User: The target is a DUF6883 domain-containing protein from Chromatiaceae, possibly just one domain of it, and the binder is a nanobody.

Target sequence: MKIPNYSNAVVEARKVADYLLSLKHPEGESKARFFLGWGFSRRRWQLLASALTKHAEENDYSAAIQGKHGTKYVVVGSISAPKGTTPPIKTIWMVDDEEEYPRLITAYPES

Starting nanobody: EVQLVESGGGLVQAGGSLRLSCVASGISLGGDELAWYRQPPGNERDWVATIVDSFISYADSVKGRFTVSRDNAKNTLYLQMNSLEPEDTATYYCWDRVYEIWGQGTLVTVSS

This is the structural model for those sequences.
């Protein structure tokens, strides 16, 4: 099964440009090294945002964790990178109880 | 109610070890990106370590001395701190990125 309402999934610009692709973010730097190394760039951050939404569209969720404020979905699958590789990643999405669309929480390499 | 509660802080001599715990209630930590931060007296919070699934990273100042781990069955995040130095004196906080919540903190004092 896919995450609910995946066609309306949201990936915030700040989460991509200022965290997942930022070598200046002390906590996020280790993730940024992977995404930048695969050919993504902060200048064209939209390519990563689009690839992350596509990741949720093309792969079934591997876990759904219900909580008091909504449901978290874990998606595992490959992402098409600008350098032509298809590295495996994990994405985590949240559907808040008051909303019907998933929003990206984080993404990282699947080892 | 959603809470993170740190414990295990205390006074320890330089070269010593402590293990901090962060227990969550009202949420499940499984699959979350979790982090430890610390705030030295009179300073801003500094990042210490992050764990998400099997992906772990550390600040350079603690690499090799601190180990983060998690026990999802106990809904608990851990920080094992070895070879403690006076510069490690701080209030230590756990952070859950999914819910964007902090714990109350636990004080670690390292004496020379």
């Amino acid at each position: 099964m896919k995450i609910p309402n995946y066609s309306n999934a949201v990936v915030e610009a700040r989460k991509v440009a200022d965290y997942l692709l930022s070598l200046k973010h002390p906590e996020g730097e280790s993730k940024a090294r992977f995404f930048l190394g695969w050919g993504f760039s902060r200048r064209r951050w939209q390519l990563l945002a689009s690839a992350l939404t596509k990741h949720a569209e093309e792969n079934d969720y591997s876990a759904a964790i219900q909580g008091k404020h909504g449901t978290k979905y874990v998606v595992v699958g490959s992402i098409s990178a600008p350098k032509g590789t298809t590295p495996p990643i994990k994405t985590i999405w949240m559907v808040d109880d008051e909303e019907e669309y998933p929003r990206l929480i984080t993404a990282y390499p699947e080892s | 109610e959603v809470q993170l509660v740190e414990s295990g802080g205390g006074l320890v001599q330089a070269g010593g070890s402590l293990r901090l715990s962060c227990v969550a209630s009202g949420i499940s930590l499984g699959g979350d990106e979790l982090a430890w931060y610390r705030q030295p007296p009179g300073n801003e919070r500094d990042w210490v370590a992050t764990i998400v699934d099997s992906f772990i990273s550390y600040a350079d100042s603690v690499k090799g001395r601190f180990t983060v781990s998690r026990d999802n069955a106990k809904n608990t995040l851990y920080l094992q701190m070895n070879s403690l130095e006076p510069e490690d004196t701080a209030t230590y906080y756990c952070w859950d990125r999914v819910y964007e919540i902090w714990g109350q903190g636990t004080l670690v004092t390292v004496s020379s």

Where is the site?

Expert: It spans the target's helices (Y19, E27, S30, K31, F34), strands (K72, K90, I92, R103, T106, Y108) and nearby loops. Numbering is sequential along each chain, rather than by an antibody scheme. All structures and outcomes here are computed predictions, not binding measurements.

User: What does the nanobody mutation D53G, in CDR2, do?

Expert: Computed binding goes down. D53 forms a salt bridge with the target's K90 and rests against Y108. Glycine has no side chain for either job, and the variant has no reliable pose.

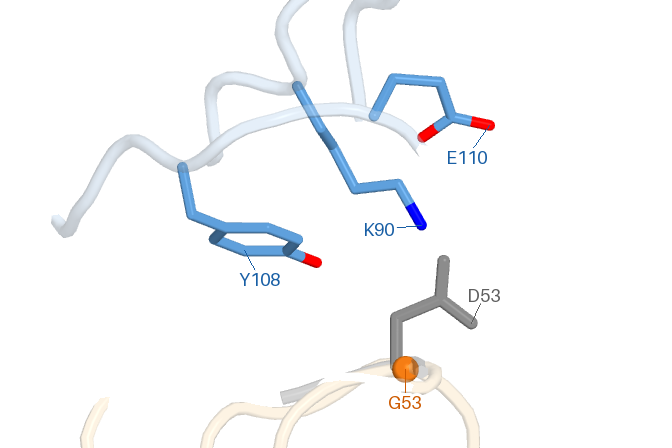
D53G near the target's K90, Y108 and E110, with the old side chain gray, the new one orange and target residues blue. Here and below, any dashes link polar atoms that lie close in one sampled model; only those that persist from model to model count as bonds in the text.

User: And D53W?

Expert: Predicted affinity decreases, and the binding mode is uncertain. Tryptophan adds bulk and cannot pair with the target's K90, suggesting that a small polar group fits better here. The start remains the working design.

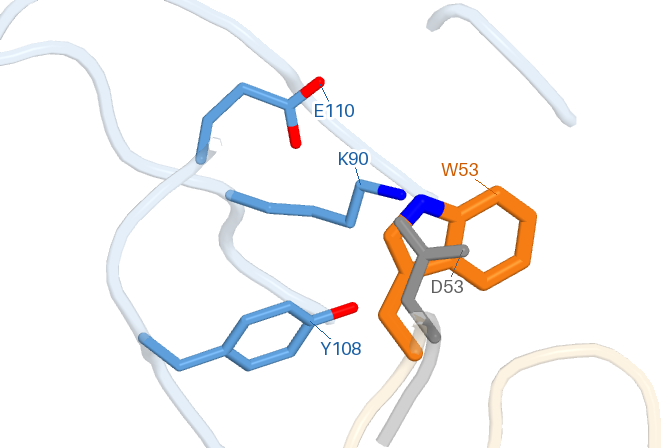
D53W laid onto the earlier pose, near the target's K90, Y108 and E110.

User: What about E33P in CDR1?

Expert: It is a predicted loss. E33 hydrogen-bonds to the target's Y19 and T106 and pairs with K31. Proline offers none of this and constrains the backbone, which may be why no convincing complex forms.

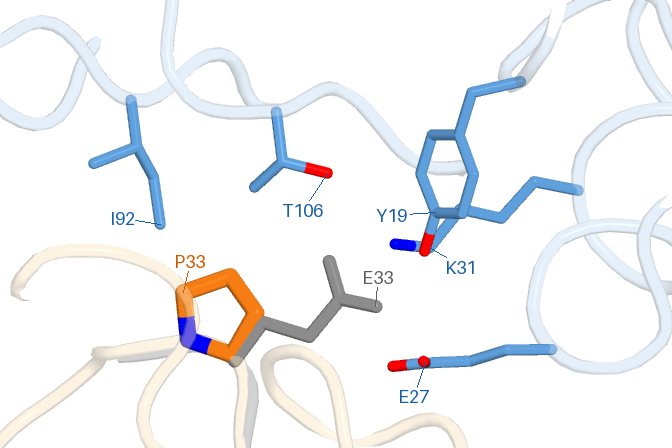
E33P laid onto the earlier pose, near the target's Y19, K31 and T106.

User: How does S28G, in the same loop, fare?

Expert: The predicted effect is negative, with no dependable pose. S28 bonds to the target's K72 through backbone, which glycine also has, so the contacts don't explain this.

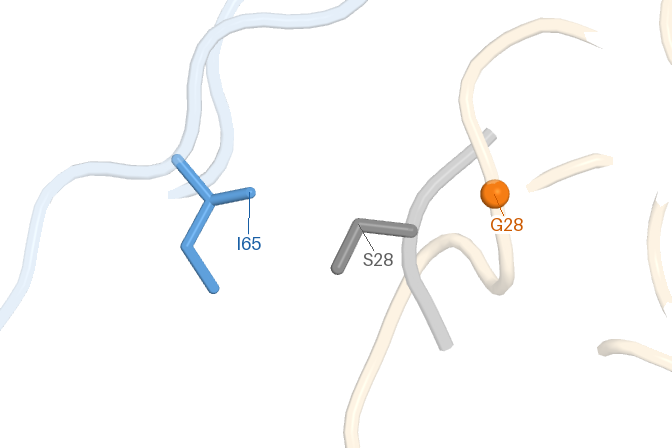
S28G laid onto the earlier pose, near the target's I65.

User: What happens with V52Y in CDR2?

Expert: Predicted affinity increases, and this variant becomes the working design. Valine touches only the target's Y108. Tyrosine keeps that contact, lies against K31 and hydrogen-bonds to S30, plausibly because it is longer and has a polar tip. The nanobody's S54 also gains a hydrogen bond to the target's S111, while its S28, E33 and T50 each lose one.

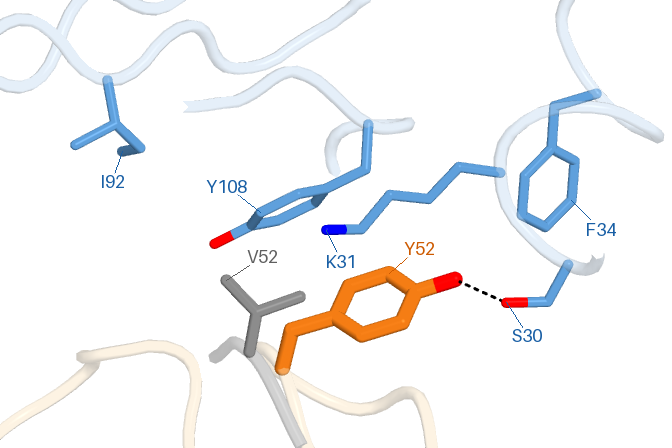
V52Y among the target's S30, K31, F34 and Y108.

User: And Y99D in CDR3?

Expert: The modelled interface improves, so D99 joins Y52 in the working design. Tyrosine leans on the target's M94, whereas aspartate forms a salt bridge with K72. The nanobody's E100 now pairs with the target's R103, and V98 and I101 gain packing against I92 and K68. An acidic loop seems to suit this basic patch.

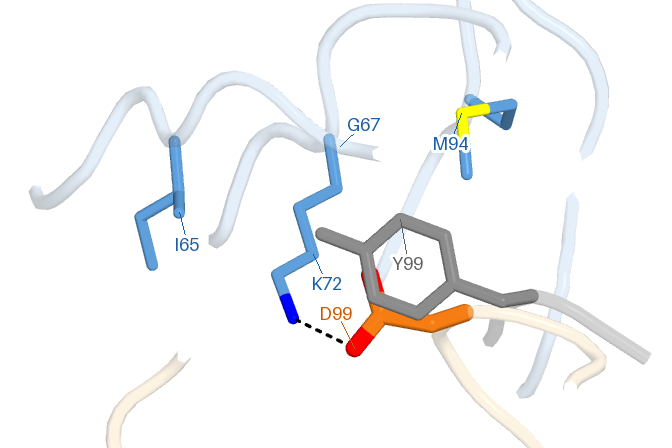
Y99D near the target's K72 and M94.

User: What does E100H do next door?

Expert: Computed binding goes down sharply, and the pose becomes unreliable. Histidine is mostly neutral, so it probably cannot replace the salt bridge to the target's R103.

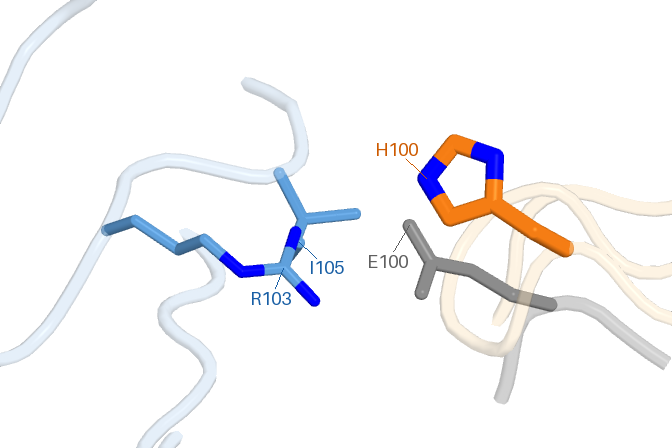
E100H near the target's R103 and I105.

User: How about V98K, also in CDR3?

Expert: That brings a large predicted loss, with no trustworthy pose. V98 nestles against the target's K72 and I92. Lysine would likely force a positive charge against a hydrophobic side chain and another lysine.

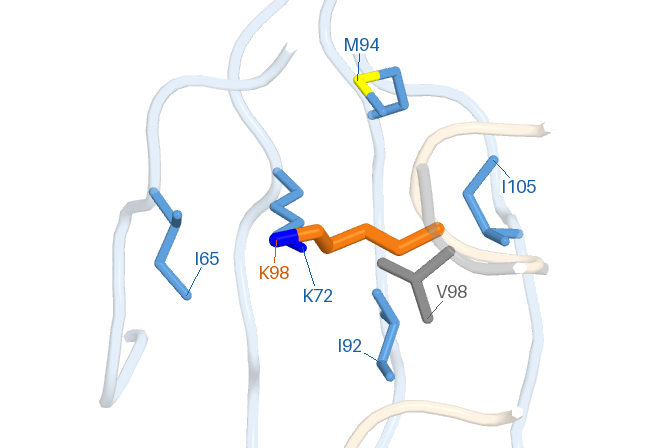
V98K laid onto the earlier pose, near the target's K72, I92 and I105.

User: And F55I in CDR2?

Expert: Predicted affinity decreases. Phenylalanine contacts the target's F34 and P109, but isoleucine reaches only F34. The broad ring appears to span the two better.

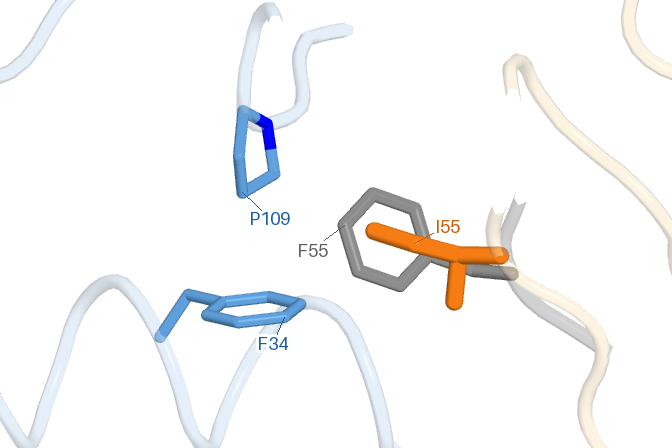
F55I beside the target's F34 and P109.

User: What comes of R97Y in CDR3?

Expert: The modelled interface deteriorates badly, leaving the placement uncertain. Despite the target's positive K15 and K31 nearby, R97 pairs with E27 and both stacks against and hydrogen-bonds to Y19. Tyrosine cannot supply the salt bridge, a likely cause.

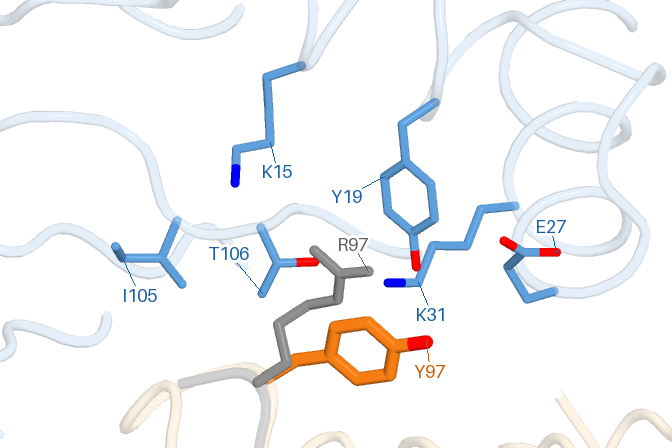
R97Y near the target's K15, Y19, E27 and K31.

User: What if position 52 changes again, with Y52I?

Expert: The predicted effect is strongly negative, and no clear pose emerges. Isoleucine lacks the hydroxyl that bonds to the target's S30, and probably the reach to cover both K31 and Y108.

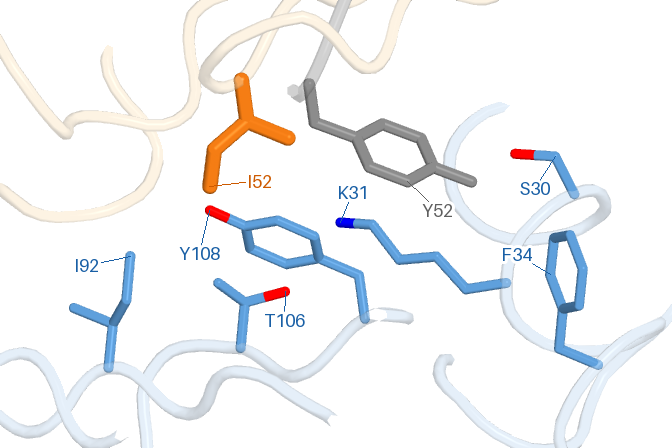
Y52I near the target's S30, K31 and Y108.

User: And R97A?

Expert: Computed binding falls steeply, again without a credible pose. Alanine removes the like-charge crowding, but also the bonds to the target's Y19 and E27. With neither a large nor a small neutral residue serving, arginine's charged tip looks important. The working design keeps R97.

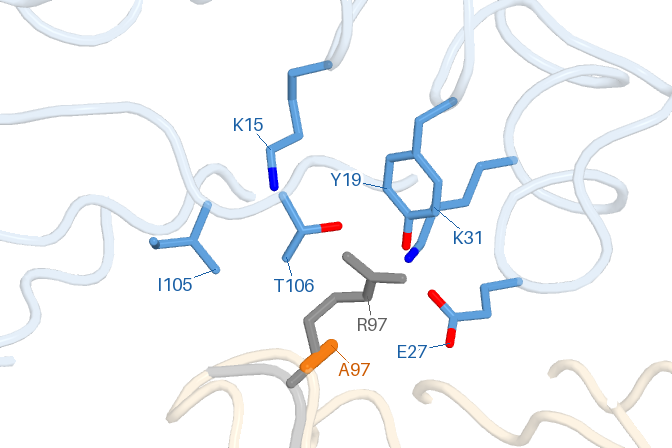
R97A near the target's K15, Y19, E27 and K31.

User: What does E33D do in CDR1?

Expert: It gives a large predicted gain and enters the working design alongside Y52 and D99. Both acids pair with the target's K31 and sit near the negative E27. Aspartate, one carbon shorter, trades a hydrogen bond to Y19 for a hydrogen bond and packing with T106. It may seat the charge more snugly, though this exchange hardly explains the size of the effect.

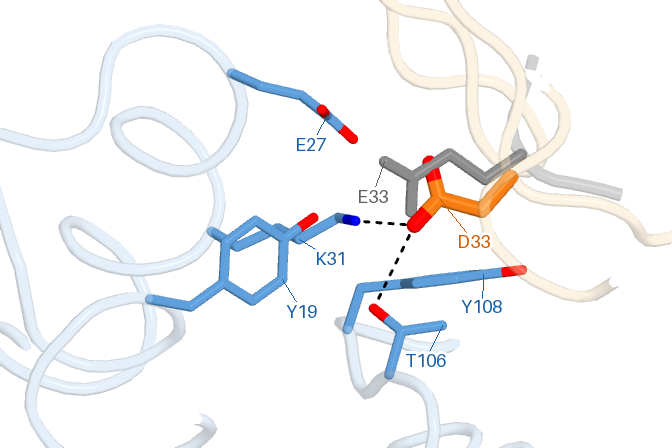
E33D among the target's Y19, E27, K31 and T106.

User: How does D53W behave in this background?

Expert: Predicted affinity decreases greatly. Here D53 rests on the target's Y108 and hydrogen-bonds to S111, near E110. Tryptophan keeps a bond to S111 and lies against it and E110, but leaves Y108. The nanobody's Y52 gains a bond to the target's K31 backbone, yet the D32 salt bridge to K72, the D33 bond to T106 and the V2 contact with K68 disappear. The bulky ring may shift the whole binder.

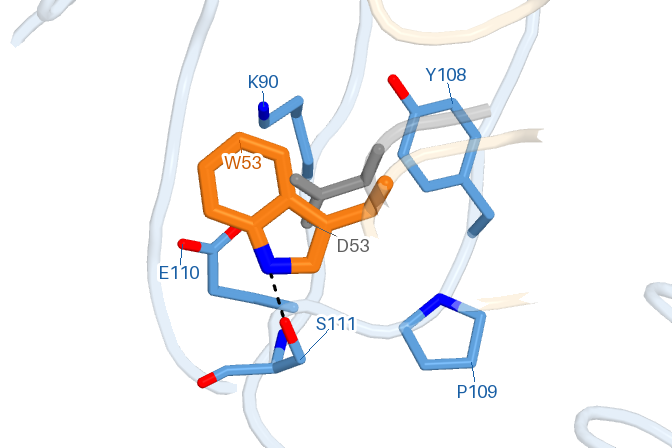
D53W near the target's Y108, E110 and S111.

User: And G30I in CDR1?

Expert: Computed binding is essentially unchanged. Neither residue makes lasting contact with the target, so the added side chain seems to have nothing to grip. The working design retains glycine.

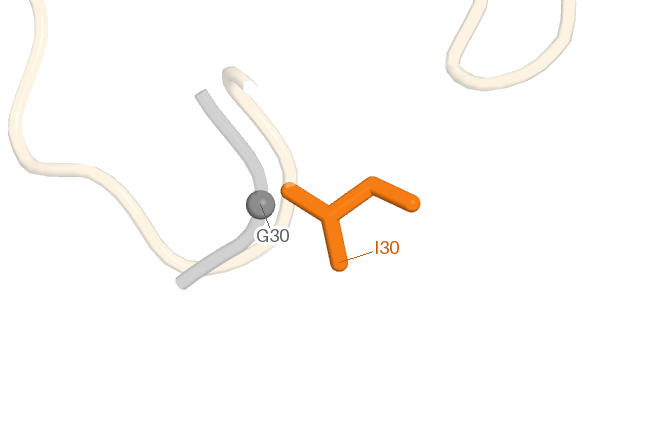
G30I, with no target residue close enough to be drawn.

User: What about reverting with Y52V?

Expert: The result is a predicted loss. Valine keeps the target's Y108 but gives up S30 and K31. The nanobody's D53 swaps Y108 for a salt bridge with K90, and S54 gains contacts with P109 and S111, apparently too little to make up for tyrosine.

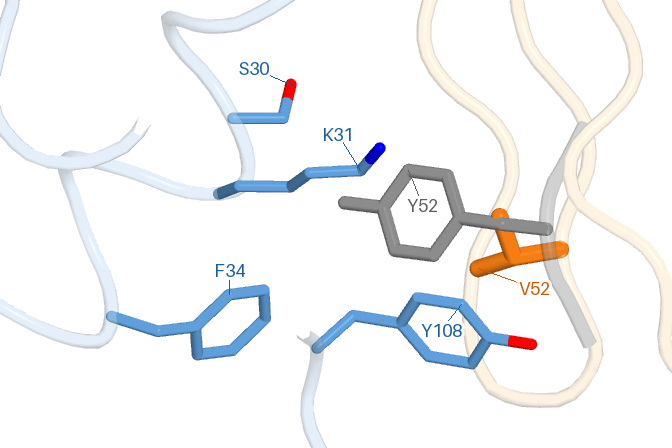
Y52V near the target's S30, K31 and Y108.

User: And T50Y in CDR2?

Expert: The modelled interface deteriorates markedly. Threonine only grazes the target's E27, while tyrosine presses against it and hydrogen-bonds to its backbone and to K31. However, the nanobody's V2 loses K68, D32 loses its salt bridge to K72, and D33 loses packing on T106. The larger residue probably displaces the binder, costing more than it adds.

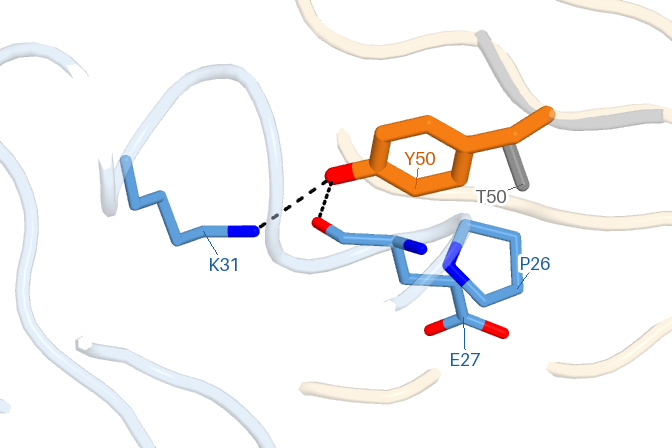
T50Y near the target's P26, E27 and K31, with the old binder laid onto the new pose.

User: Which design is best overall?

Expert: The one carrying E33D, V52Y and Y99D. Its predicted affinity is far above the start's, and its interface is modelled with confidence.

Final nanobody: EVQLVESGGGLVQAGGSLRLSCVASGISLGGDDLAWYRQPPGNERDWVATIYDSFISYADSVKGRFTVSRDNAKNTLYLQMNSLEPEDTATYYCWDRVDEIWGQGTLVTVSS

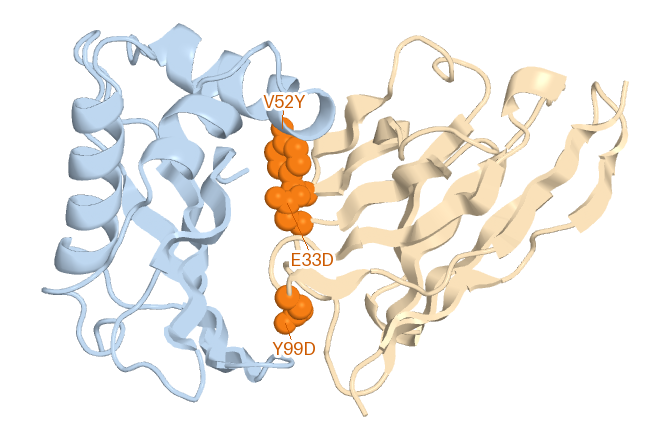
The whole final complex, with the target pale blue, the binder pale orange and side chains that differ from the start as orange spheres.

User: So what does this target want from a binder?

Expert: The predictions favor acids facing its basic residues: the binder's D33 at K31, D32 and D99 at K72, and E100 at R103. They also favor arginine at 97 for the target's E27 and Y19, tyrosine at 52 for S30, K31 and Y108, and phenylalanine at 55 for F34 and P109. Compact side chains suit the spaces between: threonine at 50, aspartate at 53 and hydrophobic valine at 98. The binder's framework Y37 and W47 contact the target's E27, though neither is varied.

The changes to avoid, by these predictions, are glycine at 28 or 53, proline at 33, lysine at 98, loss of charge at 97 or 100, and aliphatic residues at 52 or 55. Large rings at 50 or 53 are also disfavored, since their local contacts come with losses elsewhere in the interface.